Mutating a nanobody against a Ciona protease domain

The target is a ubiquitin-like protease family profile domain-containing protein from Ciona: MKMDEIVLSYHDSLLRKSDLSLLEAGNWLNDKLIGFMFEYYQNEIFAENAEKVSFLDPDFVQLIKLLPDTDIEGLISPLNLGTKRLIFLPINNNPDPEAGGSHWSLLVLDQDLNIFEHYDSYGDTNYLVAVEVASKFSSILKSQVKKVPTPQQCNGSDCGVYVIKIALLIGQSKLRSSPWKPDQLTYDIISRERENMKELILSKAGSS

The starting nanobody, numbered sequentially rather than by an antibody scheme: EVQLVESGGGLVQAGGSLRLSCVASGITKPSPREAWYRQPPGNERDWVATIRRDNPFYADSVKGRFTVSRDNAKNTLYLQMNSLEPEDTATYYCWDRRYDIWGQGTLVTVSS

The two are predicted to dock like this:
């Protein structure tokens, strides 16, 4: 059997050469790359805030989106999400359980403000999907979903990079009092983020 | 090298039962999620059941009839299929989230 070479094994995440290649400009990021970056944020960048924050895997959010409400308790209860100040939920517009839609956006559950915030770098493309996902968390927070003015992507392929970078900036702002700066989401910064992710992955591959 | 191998498929009459197995080899860490999918003849692959950290979840079409479970000691994922209907006819595949790999599939044919 042929198998695409594994580049990195990191906790629950496993990245192959084909995953890494999606960091090249013009490519969509997949759920594996977003999932890895969120796991990295959870375990390293915000490790000292682990009791206050959860960065959810895109695969898990997709499952939440598609399951009936009667099944949600079994998913949420073991994670103790009700005690988290912030919960980050990557949103994909794919109607099926698998990841594979055309657009990524970010939903943030903020219990300090008692609000859901939705960040979409391509208009309001995922707003209704975000509302659907938010409704699944009504046992934790029942509130409307606020559309947050978000810098708009200038191509069809950067939405996943926006999700990753916005999640970092919100975490820094809300957990470390480092205010979010709109100029951090310029095209040049988003393009550099792809290189930063590639460097991070390759650096960790050397230590695994 | 990680591989998934399904088995247990075959021909069964409506109302019958089958148990599918998916043996994983080369596993170094448990996967956070494993699933069964099926592909009916001439159709796209449909989700059937998922096990995530020992919690099972099911598509509406199979809920109450199918049971997914895992034997961690044998690295084997199971799908117990009861009250089979002709609409359950498909090639059944297992999938592993961590390795993002599929098995080659096992054919289930339910005759009326």
């Amino acid at each position: 059997m042929k198998m695409d070479e594994i580049v990195l094994s990191y906790h629950d995440s496993l990245l192959r050469k084909s995953d890494l290649s999606l960091l090249e400009a013009g490519n969509w990021l997949n759920d594996k790359l977003i999932g890895f970056m969120f796991e990295y944020y959870q375990n390293e960048i915000f490790a000292e805030n682990a009791e206050k924050v959860s960065f959810l895997d895109p695969d898990f959010v997709q499952l939440i989106k598609l399951l009936p409400d009667t099944d949600i308790e079994g998913l949420i209860s073991p994670l103790n999400l009700g005690t988290k100040r912030l919960i980050f939920l990557p949103i994909n517009n794919n109607p099926d359980p698998e990841a594979g839609g055309s657009h990524w956006s970010l939903l943030v559950l903020d219990q300090d403000l008692n609000i859901f915030e939705h960040y979409d770098s391509y208009g309001d493309t995922n707003y209704l999907v975000a509302v659907e996902v938010a409704s699944k968390f009504s046992s934790i927070l029942k509130s409307q979903v606020k559309k947050v003015p978000t810098p708009q992507q200038c191509n069809g392929s950067d939405c996943g990079v926006y999700v990753i970078k916005i999640a970092l900036l919100i975490g820094q702002s809300k957990l470390r009092s480092s205010p979010w700066k709109p100029d951090q989401l310029t095209y040049d910064i988003i393009s550099r983020e792809r290189e930063n992710m590639k460097e991070l992955i390759l650096s960790k591959a050397g230590s695994s | 090298e990680v591989q998934l191998v399904e088995s247990g498929g075959g021909l069964v009459q409506a109302g019958g039962s089958l148990r599918l197995s998916c043996v994983a080899s080369g596993i170094t860490k448990p996967s956070p999620r494993e699933a069964w999918y099926r592909q009916p003849p001439g159709n796209e692959r449909d989700w059937v059941a998922t096990i995530r950290r020992d919690n099972p979840f099911y598509a509406d079409s199979v809920k109450g009839r199918f049971t997914v479970s895992r034997d961690n000691a044998k690295n084997t994922l199971y799908l117990q299929m009861n009250s089979l209907e002709p609409e359950d006819t498909a090639t059944y595949y297992c999938w592993d989230r961590r390795y993002d790999i599929w098995g080659q599939g096992t054919l289930v044919t339910v005759s009326s």

All structures and binding outcomes here come from a model; none has been measured.

Which word fits the predicted binding of the p.Arg98Thr candidate, stronger or weaker? Weaker. In CDR3, the binder's Arg98 hydrogen-bonds to target Ser9 and the backbone of His11 and Asp12, and rests against Leu14. Short, branched threonine may be unable to replace those contacts, but the candidate cannot be placed reliably. The starting design remains the current lead.

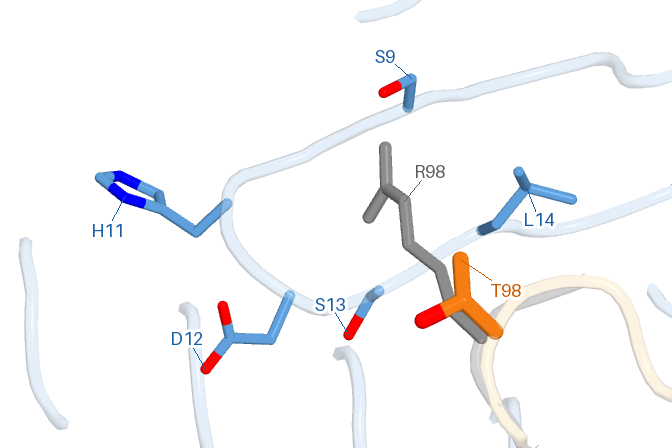
The p.Arg98Thr site near target Ser9, His11, Asp12, Ser13 and Leu14, with the old side chain gray, the new orange and the target blue. The close-ups each come from a single predicted structure, whose polar contacts are dashed; some don't hold up in repeat predictions, and the text doesn't count them.

After p.Pro32Thr, does predicted binding go down? Yes, it does. Proline and threonine at this CDR1 position both lie against target Asp12, so the contacts offer no explanation. Perhaps proline's ring helps hold the loop in shape.

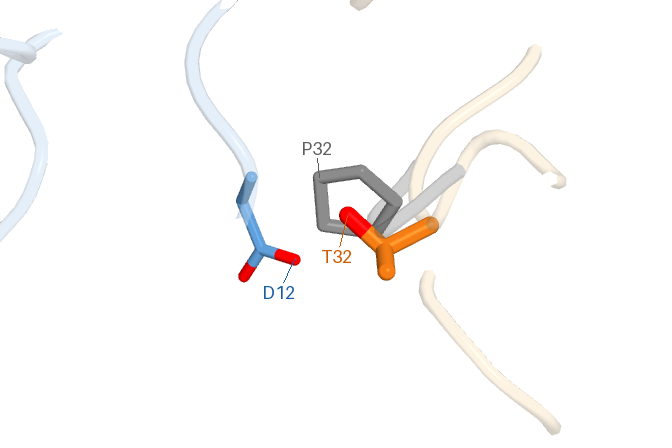
The p.Pro32Thr site beside target Asp12.

Gain, loss or no change from p.Arg98Phe with p.Tyr99Leu? A large predicted loss. Phenylalanine lacks arginine's hydrogen-bonding side chain, and leucine replaces a CDR3 tyrosine that touches target Leu14 and bonds through its backbone to Arg16. No dependable pose emerges, and we cannot divide the blame.

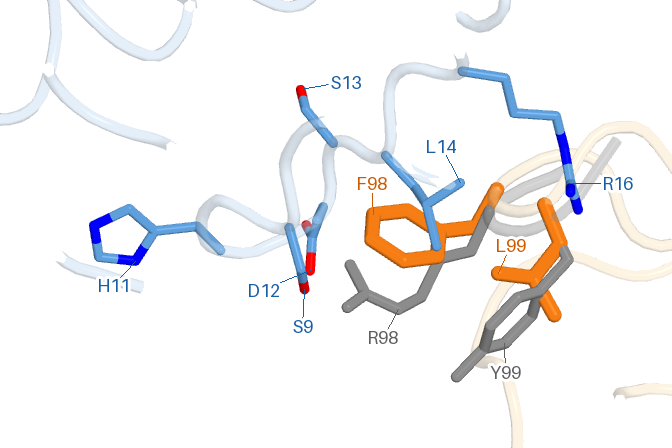
The p.Arg98Phe and p.Tyr99Leu candidate laid onto the earlier pose, near target Ser9, His11, Asp12, Leu14 and Arg16.

With p.Asn55Trp, is the binder expected to become less sticky? Yes, less sticky. Its Asn55, in CDR2, only grazes target Gly74 and Pro78. Tryptophan may be too bulky here, though its placement is too uncertain to tell.

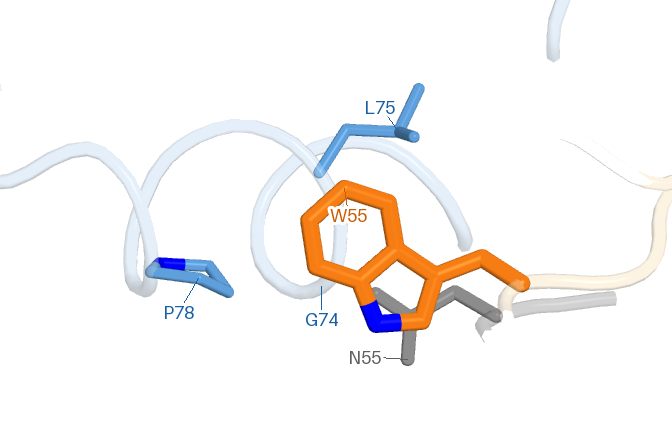
The p.Asn55Trp site near target Gly74, Leu75 and Pro78.

How does p.Arg53Lys alter modelled recognition of the target? It is about unchanged. Lysine keeps this CDR2 position's salt bridge to target Asp12, suggesting that either positive side chain serves in this pose. The current lead stays.

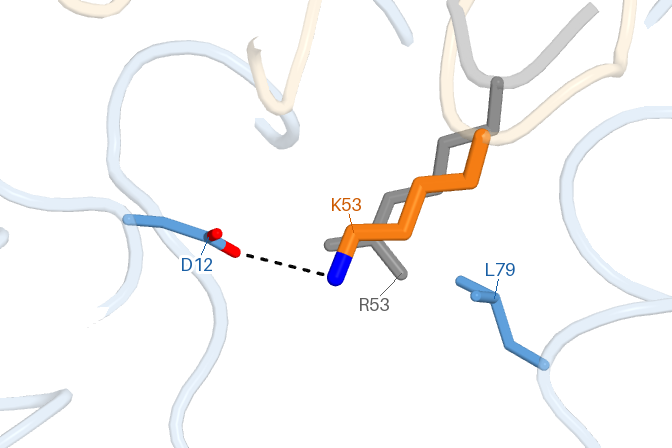
The p.Arg53Lys site with target Asp12 and Leu79.

Is the p.Arg52Tyr candidate predicted to bind more strongly? Yes, far more strongly. In CDR2, arginine touches only target Phe60, whereas tyrosine also reaches Leu63 and Leu75. An aromatic ring plausibly suits this oily helical surface better than a charged group. The binder's Trp47 and Thr50 also pick up target Leu66 and Leu63, respectively. This becomes the current lead.

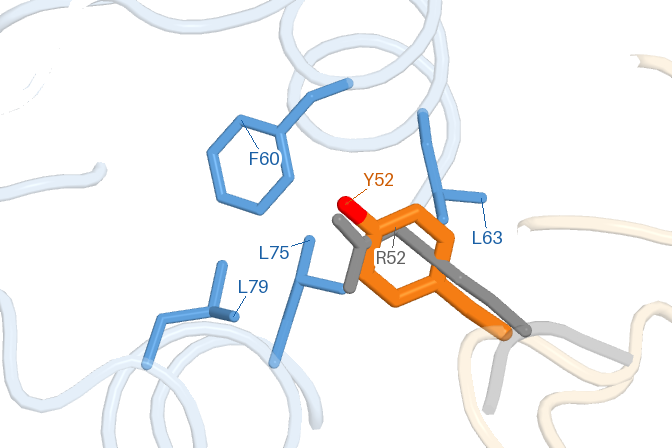
The p.Arg52Tyr site among target Phe60, Leu63, Leu75 and Leu79.

Stronger or weaker: what is predicted for p.Asp100Val? Weaker. The binder's Asp100, in CDR3, forms a salt bridge with target Lys32. Valine still touches that lysine but cannot pair with its charge, which probably accounts for the cost on this lead.

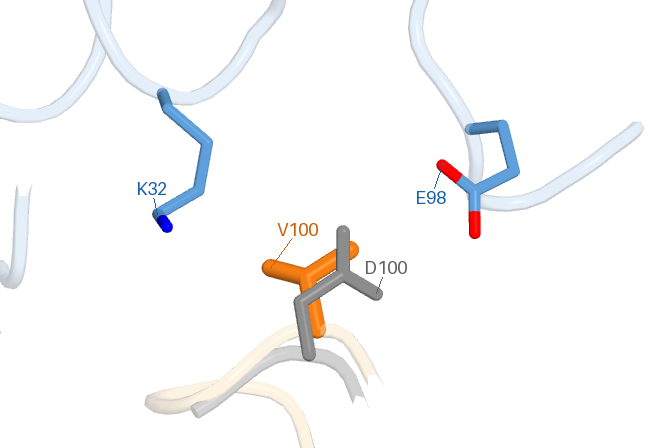
The p.Asp100Val site with target Lys32 and Glu98.

Does computed binding fall after p.Asn55Gln with p.Phe57Gly? No, it rises. The longer glutamine settles against target Pro78 and Leu79, while glycine gives up the phenylalanine's packing on target Leu67, Asp71, Gly74 and Leu75. The nanobody shifts, and its Arg33 gains a salt bridge to target Asp57 and contact with Phe60. Removing the ring may permit this new fit, but neither mutation is tested alone. Both enter the current lead.

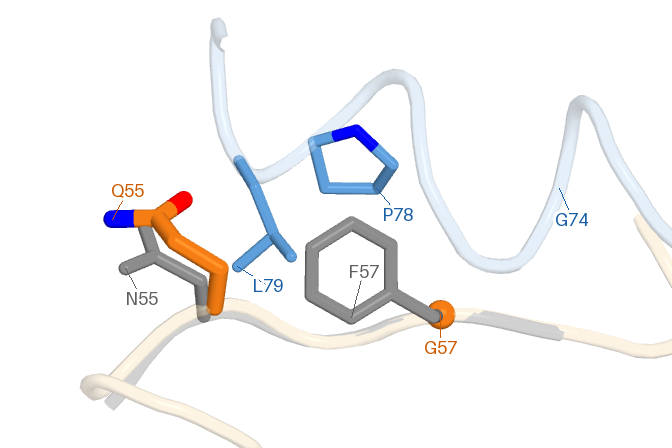
The p.Phe57Gly and p.Asn55Gln sites near target Gly74, Pro78 and Leu79, with the old binder laid onto the new pose.

Does p.Arg53Tyr bring a gain, a loss or no change? A large loss, the model says. The binder's Arg53 now hydrogen-bonds to target Ser54 and the backbone of Phe55. Tyrosine bonds to target Asp12 instead, the pose moves, and binder Arg33 loses target Asp57 and Phe60. Since lysine was tolerated earlier, a long, positive side chain seems to suit this position.

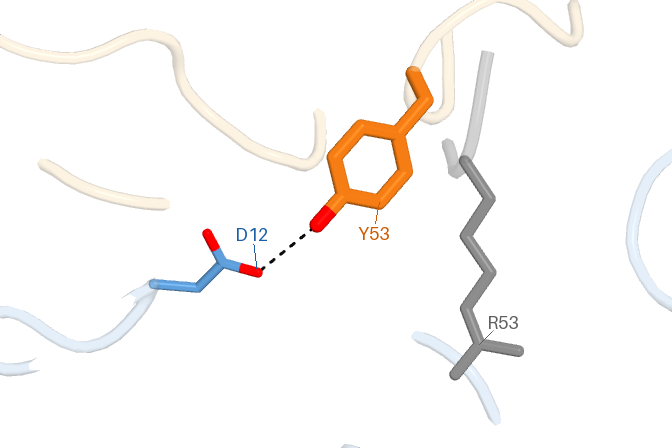
The p.Arg53Tyr site near target Asp12, with the old binder laid onto the new pose.

On this lead, does p.Asp100Val make the binder less sticky? No, it is predicted to be about equally sticky. The salt bridge to target Lys32 again disappears, but the backbones of binder Arg97 and Arg98 now hydrogen-bond to that lysine, perhaps compensating. A mutation's cost can depend on its surroundings. The lead keeps aspartate.

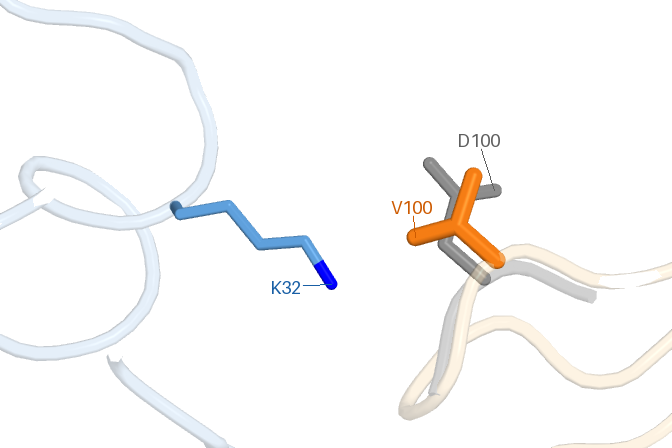
The p.Asp100Val site beside target Lys32.

What do p.Lys29Ile and p.Asp100Gln together do to predicted recognition? They leave it much the same. In CDR1, a faint contact with target His11 gives way to an equally faint one with Ser9. Glutamine lies against target Lys32 without a salt bridge, again suggesting that this lead can spare that charge pair. Neither mutation is kept.

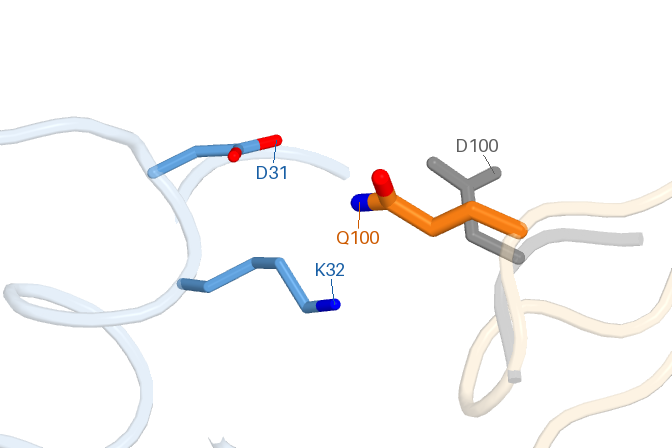
The p.Asp100Gln site near target Asp31 and Lys32.

Should we expect stronger binding from p.Arg33Trp with p.Gly57Thr? No, it appears far weaker. Tryptophan in CDR1 touches target Asp59, Phe60 and Leu63 but forfeits arginine's salt bridges to Asp57 and Asp59. Threonine reaches target Leu75 and bonds to the backbone of Asp71, while binder Trp47 loses target Leu63 and Leu75. The lost charge pairing is a likely cause, though either mutation could contribute.

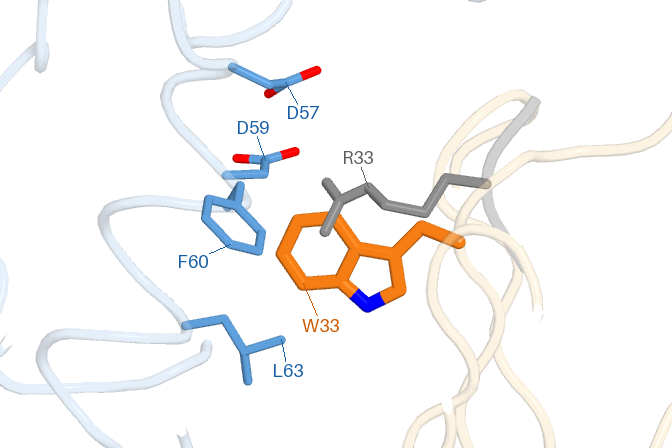
The p.Arg33Trp site among target Asp57, Asp59, Phe60 and Leu63.

Is modelled binding stronger or weaker with p.Pro56Asn and p.Asp100Tyr? Weaker. At binder position 56, in CDR2, both residues merely brush target Pro78. Tyrosine trades the salt bridge with target Lys32 for a hydrogen bond to Asp31. Other uncharged residues at position 100 were tolerated on this lead, so the ring's bulk or the loss of proline's stiffness may matter more than charge.

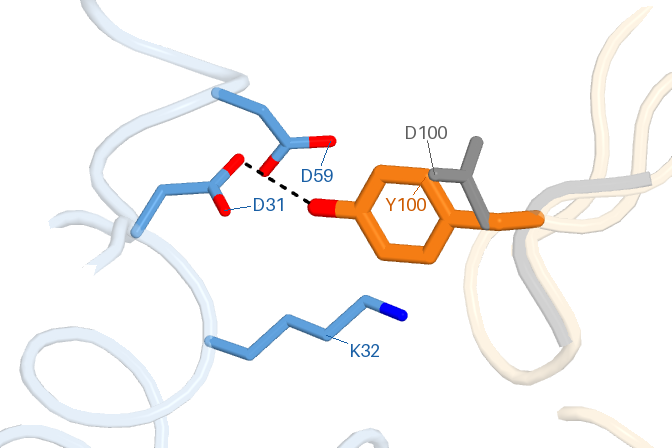
The p.Asp100Tyr site near target Asp31, Lys32 and Asp59.

After p.Arg98Gln, does predicted binding drop? No, it stays about level. Glutamine keeps the contact with target Leu14 and loses the bond to His11's backbone, while its own backbone bonds to target Lys32. Positive charge here appears dispensable, but the current lead is unchanged.

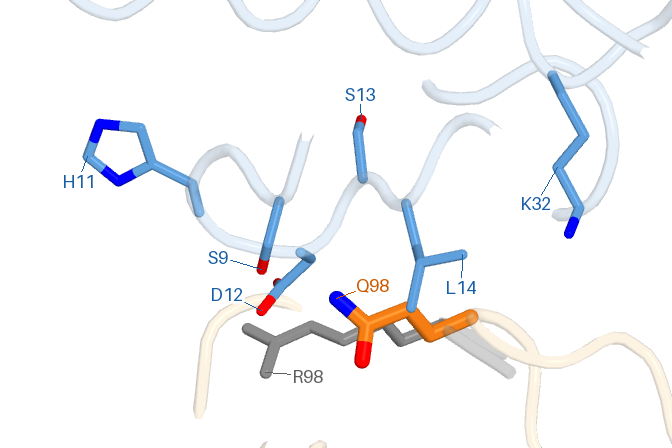
The p.Arg98Gln site with target Ser9, His11, Asp12, Leu14 and Lys32.

Is there a gain, a loss or no change from p.Tyr52Ser with p.Gly57Ile? A predicted loss. The binder's Tyr52 now lies against target Phe60 and Leu79 and bonds to the backbone of Asp57; little serine scarcely reaches Phe60 and Leu75. Isoleucine contacts target Leu67 and Leu75, but the pose shifts and binder Trp47 loses target Asp71 and Leu75. The missing ring, the added bulk or both could be responsible.

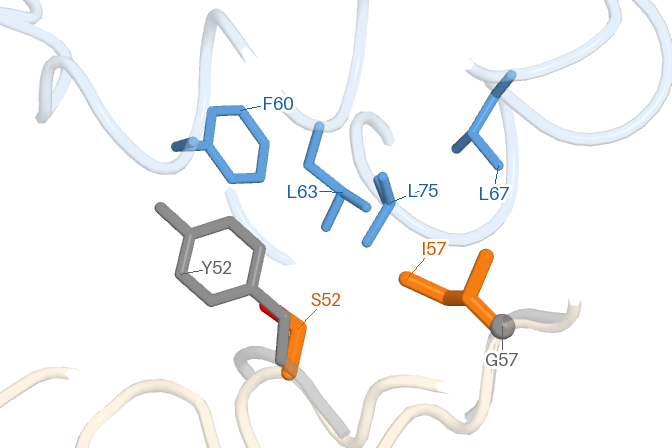
The p.Tyr52Ser and p.Gly57Ile sites near target Phe60, Leu63, Leu67 and Leu75, with the old binder laid onto the new pose.

Do p.Gly57Tyr and p.Trp95His leave the binder less sticky? Yes, much less in the model. Tyrosine lies against target Leu63, Leu67 and Leu75 and bonds to Leu75's backbone, while histidine in CDR3 loses tryptophan's contact with target Asp59. The nanobody moves, and its Arg33 parts from target Asp57 and Phe60. New local contacts may come at the expense of the wider fit, though the two mutations' effects cannot be separated.

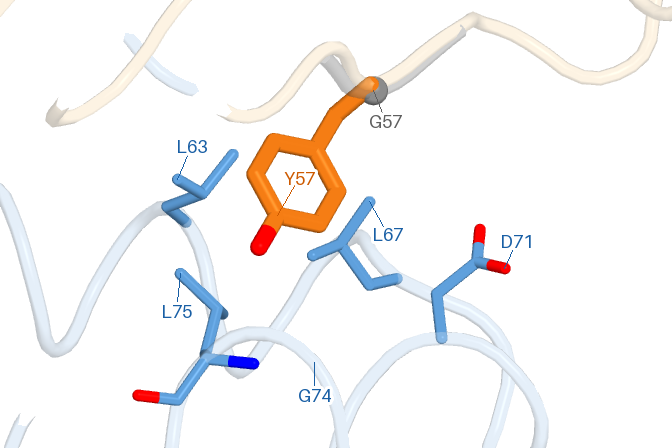
The p.Gly57Tyr site near target Leu63, Leu67, Asp71, Gly74 and Leu75, with the old binder laid onto the new pose.

How does p.Arg98Asn change computed recognition? It improves. Asparagine retains the contact with target Leu14 and hydrogen-bonds to the backbone of Asp12 rather than His11, while binder Lys29 comes to rest on target Ser9. With glutamine neutral and threonine unfavorable on an earlier lead, the reach and shape of the amide may matter more than polarity alone. This becomes the current lead.

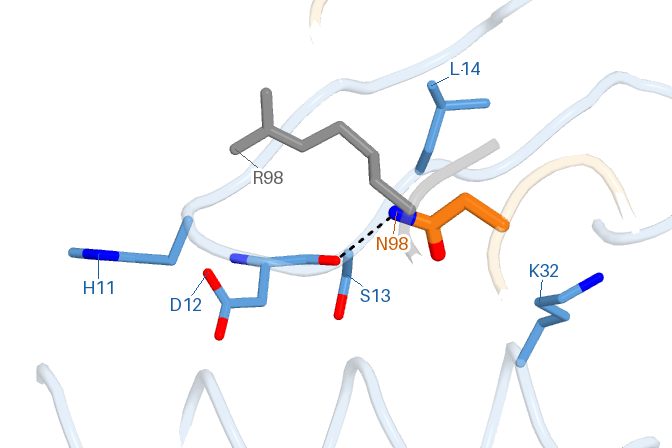
The p.Arg98Asn site with target His11, Asp12, Ser13, Leu14 and Lys32.

The best design overall carries p.Arg52Tyr, p.Asn55Gln, p.Phe57Gly and p.Arg98Asn. It has a confidently modelled interface and is predicted to bind far better than the start: EVQLVESGGGLVQAGGSLRLSCVASGITKPSPREAWYRQPPGNERDWVATIYRDQPGYADSVKGRFTVSRDNAKNTLYLQMNSLEPEDTATYYCWDRNYDIWGQGTLVTVSS

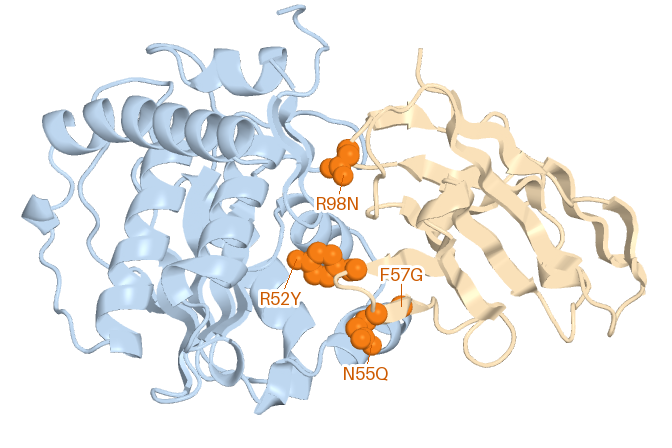
The whole final complex, with the target pale blue, the binder pale orange and side chains that differ from the start as orange spheres.

So what does this target want? On its oily helical surface, the predictions favor aromatic side chains: binder Tyr52 against target Phe60 and Leu79, and framework Trp47, never mutated here, against target Leu63, Leu67 and Leu75. They favor binder Gln55 against target Pro78 and Leu79, paired with glycine at binder position 57. Every candidate that refills that position fares worse, although each also carries another mutation.

At target Asp57 and Asp59, the predictions favor positive charge, supplied by binder Arg33 and the untested Arg97. Binder Arg53 provides hydrogen bonds to target Gln42, Ser54 and Phe55. A small amide at binder position 98 suits the backbone of target Asp12, with binder Tyr99 alongside on target Leu14 and Arg16. Binder Asp100 pairs with target Lys32 but appears more negotiable in the later pose.

The predictions argue against threonine at binder positions 32 and 98, tyrosine at 53 and tryptophan at 55. More broadly, they caution against adding local contacts at the cost of the salt bridges and packing that hold the whole pose.